# Varying a minibinder against an EF-hand protein

A phenylalanine surrounded by methionines and leucines marks the binding site on this target, a eukaryotic EF-hand domain-containing protein. The binder was a helical miniprotein of 78 residues whose second helix lay across that site. All structures and binding effects described here were predicted by computation, and none was measured.

Target sequence: MNRLSADQISEFQEAFCLFDKDGDGCITLEELATVIRSLGQYPTEEELKDMIREVDINGNGTIEFTEFLNLMARKMKESDAEEELREAFKVFDKDQNGYISATELRNVMINLGEKMTDEEVLQMIKEADTDGDGQVNFEEFSRMMMAV

Starting binder: PSKEELFEEFVEKYYELEDKFFERTGKLTKHDLKKLEKTDSEEEKYKIFLMWLWFFAVYYSFFVIEYIKLYEDYVRKQ

Backbone model:
Amino acid sequence: MNRLSADQISEFQEAFCLFDKDGDGCITLEELATVIRSLGQYPTEEELKDMIREVDINGNGTIEFTEFLNLMARKMKESDAEEELREAFKVFDKDQNGYISATELRNVMINLGEKMTDEEVLQMIKEADTDGDGQVNFEEFSRMMMAV
Amino acid sequence: PSKEELFEEFVEKYYELEDKFFERTGKLTKHDLKKLEKTDSEEEKYKIFLMWLWFFAVYYSFFVIEYIKLYEDYVRKQ
């Protein structure tokens, strides 16, 4: 779901308005971190840098409320999706060594009722494996699943 | 809540999980069938199939993860 609830929008508007001193619907990029923290969100410095980079396309040093809403909606959706993918990755990576092997993938497919040849399993690995090491790490898994 | 009421709640939540799984896989399958209609390359069709298998396996894993949480909650309430 890409949409924010009415309650979420109201909460974000209240936080945003605390820093919109002129009442013009804008806050500074310096104030963005403070607004986010007032909402109980604690991004890392790298996450905050990414948020600022995404918003500072215009280079005017401010963010409008609608731009802030779009940013928050996307970041909340990305965080939820990543968490689900990490849990799914653990289902594939049975020995939790950080990689999905051909053997592990085959076992998952058997549990789904799919009888696959070794060649078919290796080809699935190949489609996800961008660095060519014959296994799929979480970064490759996540990139594949989120490119949809 | 009675044991019967707890079981009925469990069943209702199970069907919600099942509906979500079928909705995700149904949308995936419909999308990929359209892609298959637009391609003549057997190599490309095979790649579409391999990606379908990846997504289907992941959606099933989401279903399994949520089912285990639901079952554990139901057992705990007994």

Each variant was made from the best design so far, the incumbent, and compared with it. All mutations were in the binder, and every residue numbered 84 or higher belongs to the target.

## 1. K47D and V58F

Binder K47 rested against target E127, while V58, also on the second helix, touched F92, F141 and M145. The predicted effect of replacing both was negative, and the starting design stayed. No reliable pose emerged. Phenylalanine may have crowded the site, or aspartate may have been repelled by E127.

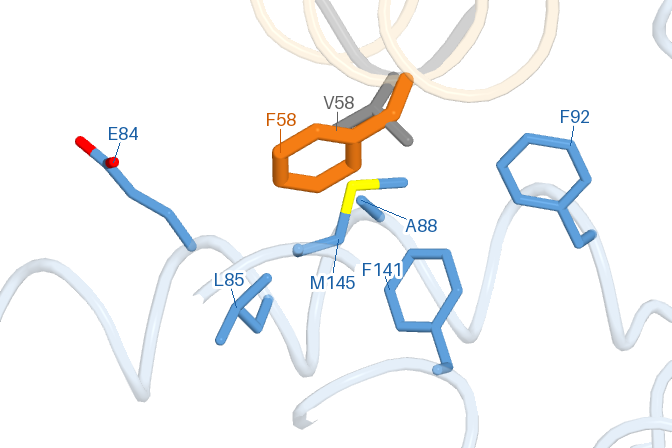
V58F is shown with the old side chain gray, the new one orange, and target E84, L85, A88, F92, F141 and M145 blue. Dashes in these pictures mark polar contacts in a single prediction; the text goes by what most predictions agree on, which may be fewer bonds.

## 2. F62I

Farther along that helix, F62 lay against target E84, L85 and A88. Isoleucine proved far superior by the score, and this variant became the incumbent. I62 kept E84 and A88, and binder K20 gained a salt bridge to E84. A smaller, branched hydrophobic group probably fitted this edge better than a ring.

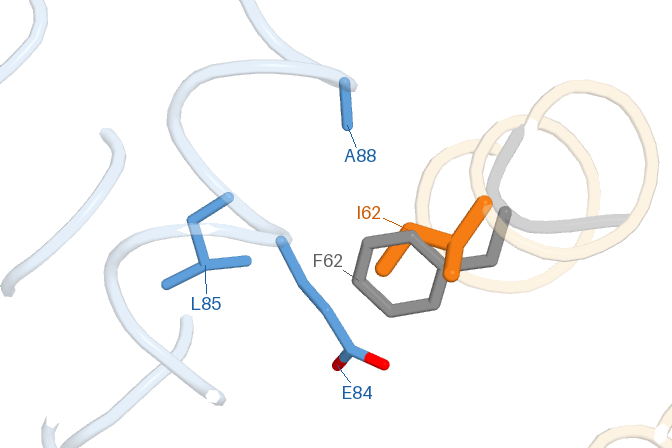
F62I is shown beside target E84, L85 and A88.

## 3. Y59T and I62K

Y59 contacted target M145, and I62 contacted E84 and A88. The predicted effect was strongly negative, so neither mutation was kept. The complex could not be modelled with confidence. Possible costs included losing the ring beside M145 and placing a charge against A88.

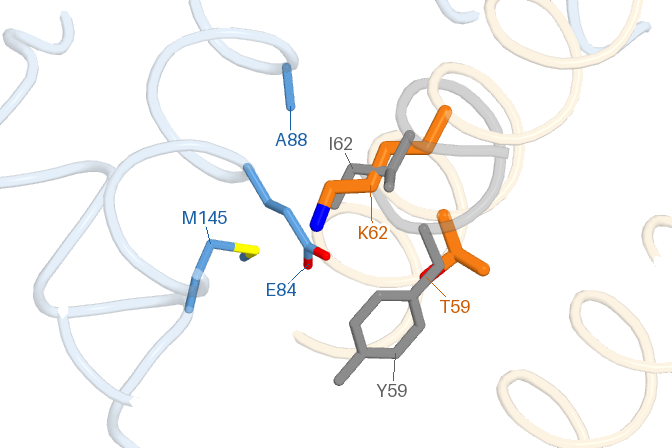
I62K and Y59T appear with target E84, A88 and M145.

## 4. L50S and K69N

L50 touched target Q123 and M124, while K69 formed a salt bridge with E87. The variant was about level with the incumbent, which remained. Serine still reached M124, but asparagine made no lasting contact, suggesting that the leucine's bulk and this salt bridge were dispensable.

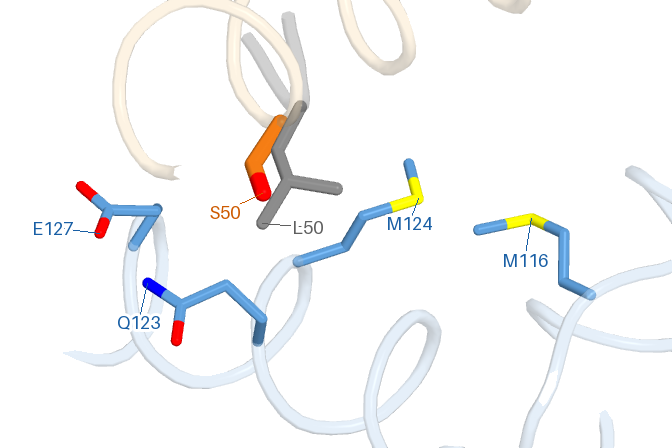
L50S is drawn with target M116, Q123, M124 and E127.

## 5. F55Y and I62Y

F55 sat against target M144, M145 and V148, and I62 against E84 and A88. By the score, the double tyrosine was far inferior, and it was dropped. Y55 added a hydrogen bond to the M144 backbone, while Y62 formed one with E84 but lost A88. Restoring a ring at 62 may have outweighed the new bonds, although neither mutation was tested alone.

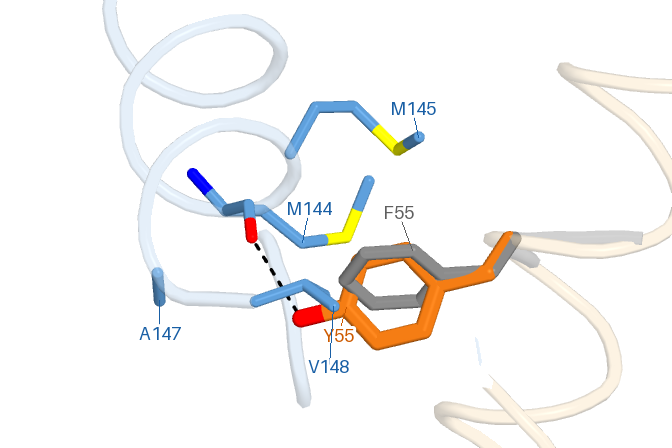
F55Y appears beside target M144, M145, A147 and V148.

## 6. K20R and F55K

K20, on the first helix, paired with target E84, and F55 touched M144, M145 and V148. The predicted effect was positive, and both mutations were carried forward. R20 lost the salt bridge, K55 kept the ring's neighbours, and binder L28 gained contact with V148. Lysine's carbon chain may have supplied packing while its charged tip stayed in water, but the credit cannot be divided between the mutations.

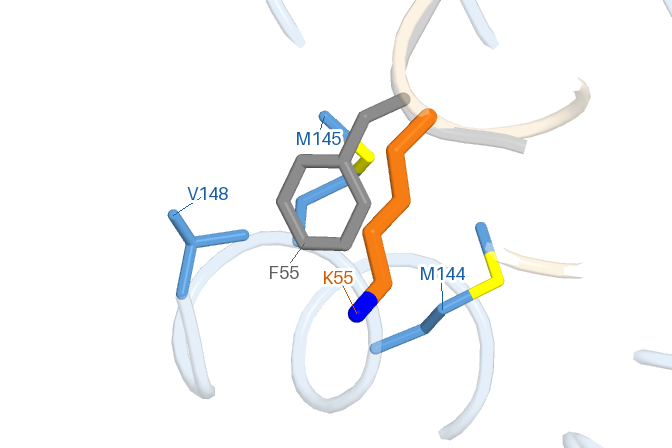
F55K is shown with target M144, M145 and V148.

## 7. H31Y and E66D

H31, on the first helix, grazed target A147 and V148, while E66 lay near the similarly charged E84 and E87. The predicted effect was neutral, leaving the incumbent in place. Y31 touched V148 and hydrogen-bonded to the A147 backbone. Aspartate kept the negative charge at 66, so any repulsion presumably persisted.

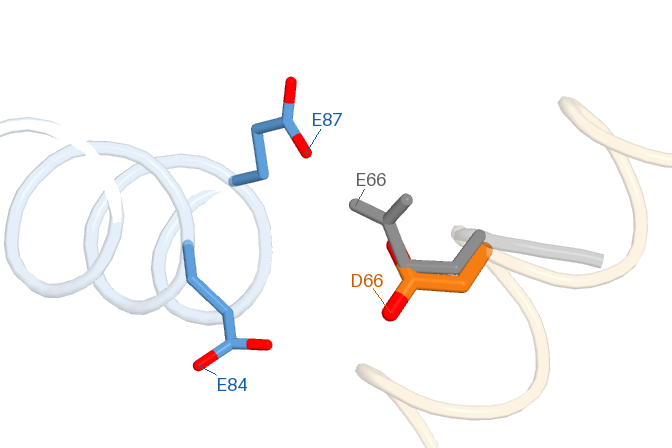
E66D is drawn near target E84 and E87.

## 8. K30E and H31Y

K30 had no lasting target contact, and H31 only brushed A147 and V148. The score hardly moved, and the incumbent stayed. E30 remained clear of the target, and this time Y31 merely grazed A147. Both positions seemed peripheral.

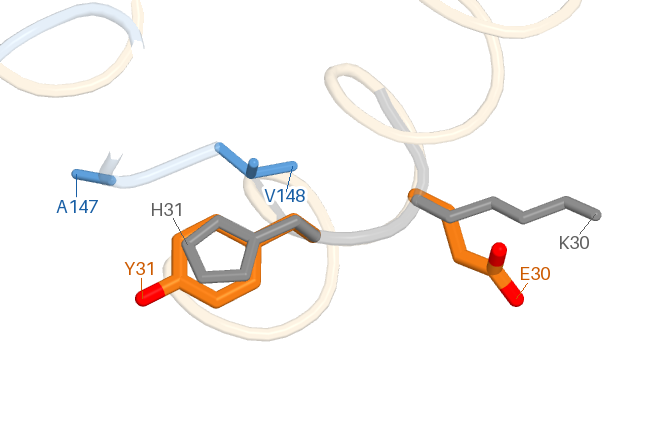
H31Y and K30E appear with target A147 and V148.

## 9. A57L

A57, in the middle of the interface, touched target M109. Leucine was inferior by the score and was not retained. It reached F92 and L112 as well, but binder Y46 lost its hydrogen bond to E120, and K47 left Q123. The extra bulk may have shifted the helix, trading distant contacts for local ones.

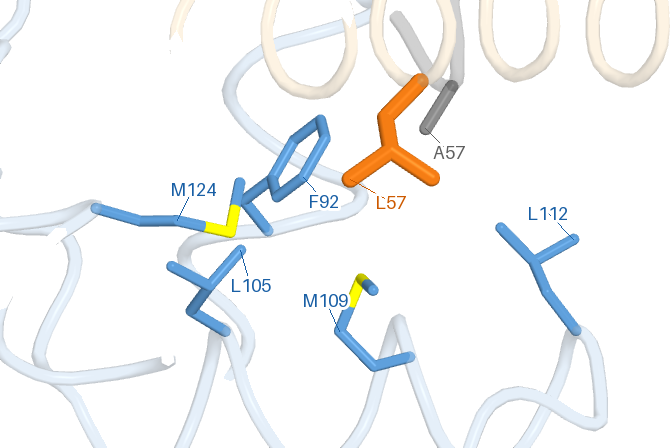
A57L is shown among target F92, L105, M109, L112 and M124.

## 10. R24K and K69M

R24 and K69 formed salt bridges with target E84 and E87, respectively. Changing both had a strongly negative predicted effect, and the incumbent stood. K24 scarcely reached E84, and M69 had no stable partner. Losing both bridges may have mattered, although variant 4 had tolerated the loss at 69.

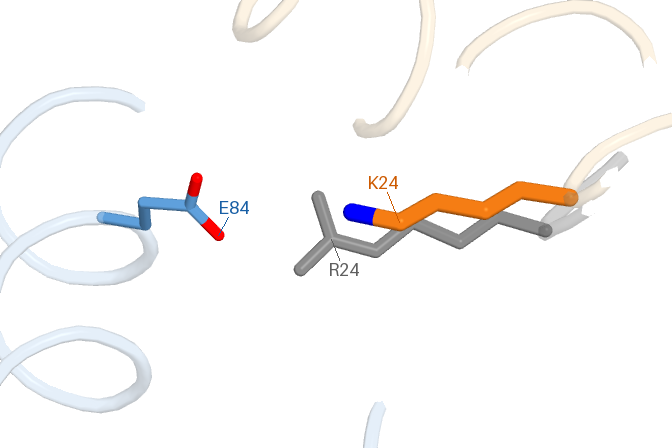
R24K is drawn beside target E84.

## 11. W54V

W54 filled a target pocket lined by F92, I100, L105, M124, I125, A128, V136 and M144. The valine variant was far inferior by the score and was discarded. Within the pocket, V54 reached only L105 and M124, probably leaving empty much of the hydrophobic space that the indole ring had occupied.

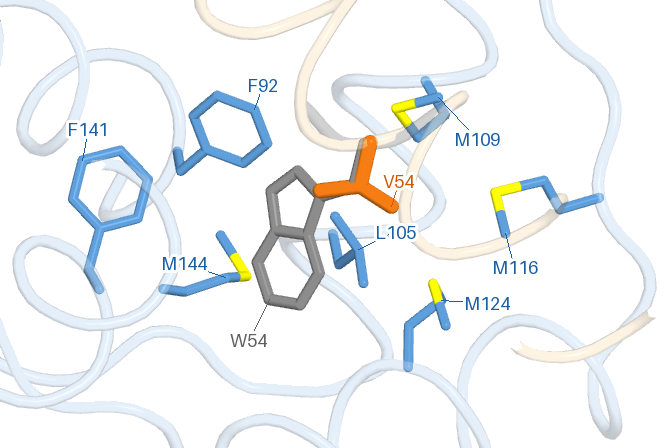
W54V appears among target F92, L105, M109, M116, M124, F141 and M144.

## 12. L53E

L53 made only glancing contact with target M109, E114 and M116. Glutamate had essentially no predicted effect and was not adopted. It lay against M116, close to the negative E114. This position was probably exposed enough to accommodate a charge.

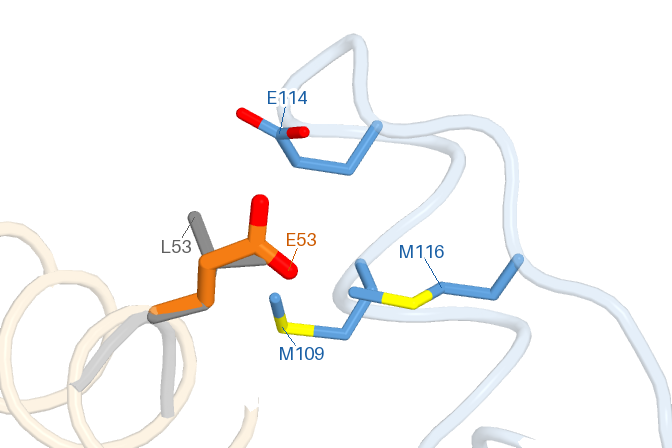
L53E is shown near target M109, E114 and M116.

## 13. K55P

K55 lay along target M144, M145 and V148. With proline, the predicted effect was strongly negative, so lysine stayed. P55 still touched M145 and V148 but lost M144. Proline cannot donate a backbone hydrogen bond and may have destabilized the helix right beside binder W54.

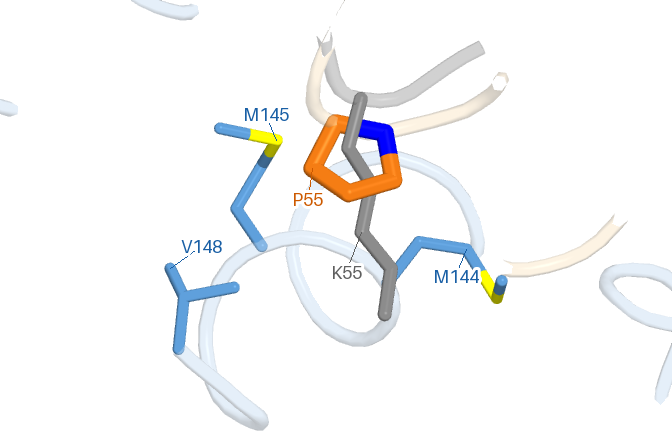
K55P appears with target M144, M145 and V148.

## 14. V58L and E66I

V58 nestled against target F92, F141 and M145, and E66 sat near E84 and E87. This pair was far inferior by the score and was set aside. No trustworthy pose was available to explain why. Together with variant 1, the result suggested little spare room at 58, though both variants carried a second mutation.

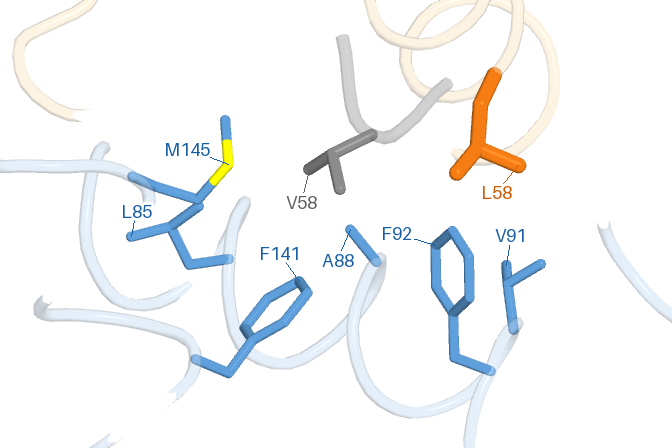
V58L is laid onto the earlier design's pose, with target L85, A88, V91, F92, F141 and M145.

## 15. L28G

L28, on the first helix, touched target V148. Removing its side chain had a large negative predicted effect, and leucine was retained. G28 made no lasting contact, and binder Y46 lost E120. Besides giving up packing, flexible glycine may have weakened the helix itself.

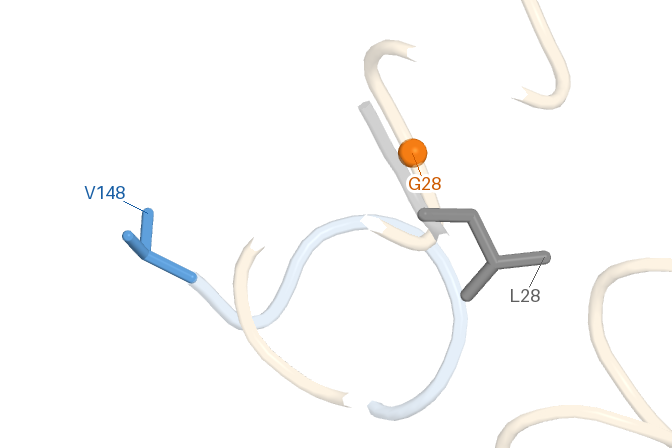
L28G is drawn beside target V148.

## 16. K55R and S61I

K55 contacted target M144, M145 and V148, whereas S61 only skimmed V91 and F92. Superior by the score, this variant became the incumbent. R55 kept those neighbours and added a hydrogen bond to the M144 backbone, while I61 settled against A88, V91, F92 and L112. The gain could have come from the new bond, the fuller hydrophobic packing, or both.

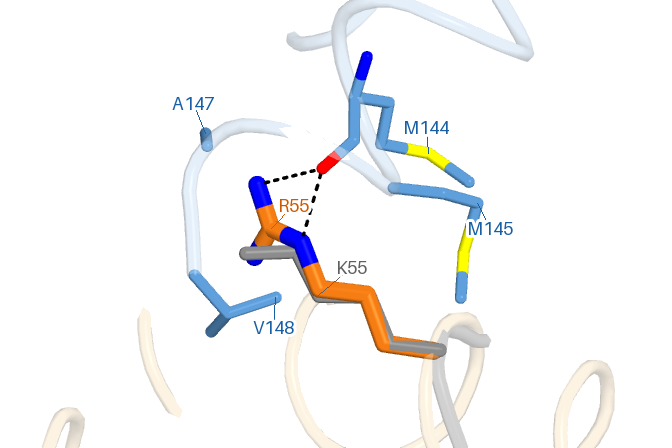
K55R is shown with target M144, M145, A147 and V148.

## 17. R24N and Y59F

R24 formed a salt bridge with target E84, and Y59 leaned on M145. The predicted effect was neutral, and the incumbent was kept. F59 preserved the M145 contact, suggesting that the hydroxyl was unnecessary. N24 lost the bridge, so that loss alone seems unlikely to explain variant 10.

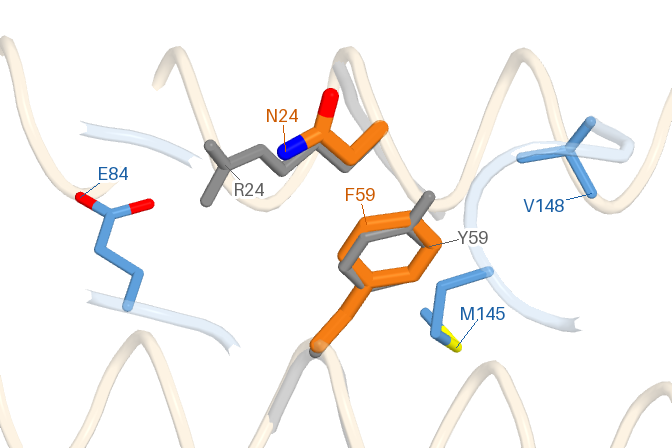
Y59F and R24N appear with target E84, M145 and V148.

## The resulting design

Variant 16 was the best overall, far superior to the start by the score and with a confidently predicted interface. Relative to the start, it carried K20R, F55R, S61I and F62I.

Final binder: PSKEELFEEFVEKYYELEDRFFERTGKLTKHDLKKLEKTDSEEEKYKIFLMWLWRFAVYYIIFVIEYIKLYEDYVRKQ

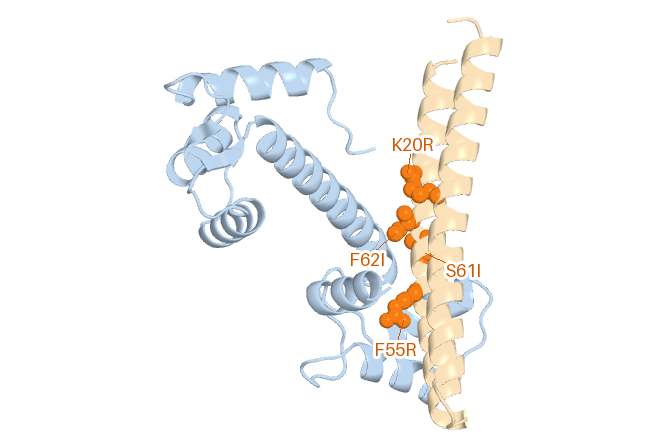
The final complex shows the target in pale blue and the binder in pale orange, with side chains that differ from the start as orange spheres.

## What the predictions favor

The predictions favor an intact second helix with hydrophobic side chains sized to their places: tryptophan at 54 for the deep pocket, small alanine at 57, probably compact valine at 58, and isoleucine at 62. Leucine at 28 supports the interface from the first helix. Paired mutations also favor isoleucine at 61, beside target F92, and a long, positively charged side chain at 55, along M144, M145 and V148.

Binder positions 30, 31, 50 and 53 appear more forgiving. Either salt bridge, from 24 or 69, seems expendable, but keeping at least one looks prudent. The predictions argue against shrinking 54, enlarging 57 and probably 58, placing a ring or perhaps a charge at 62, and putting proline or glycine at helical contact positions such as 55 and 28.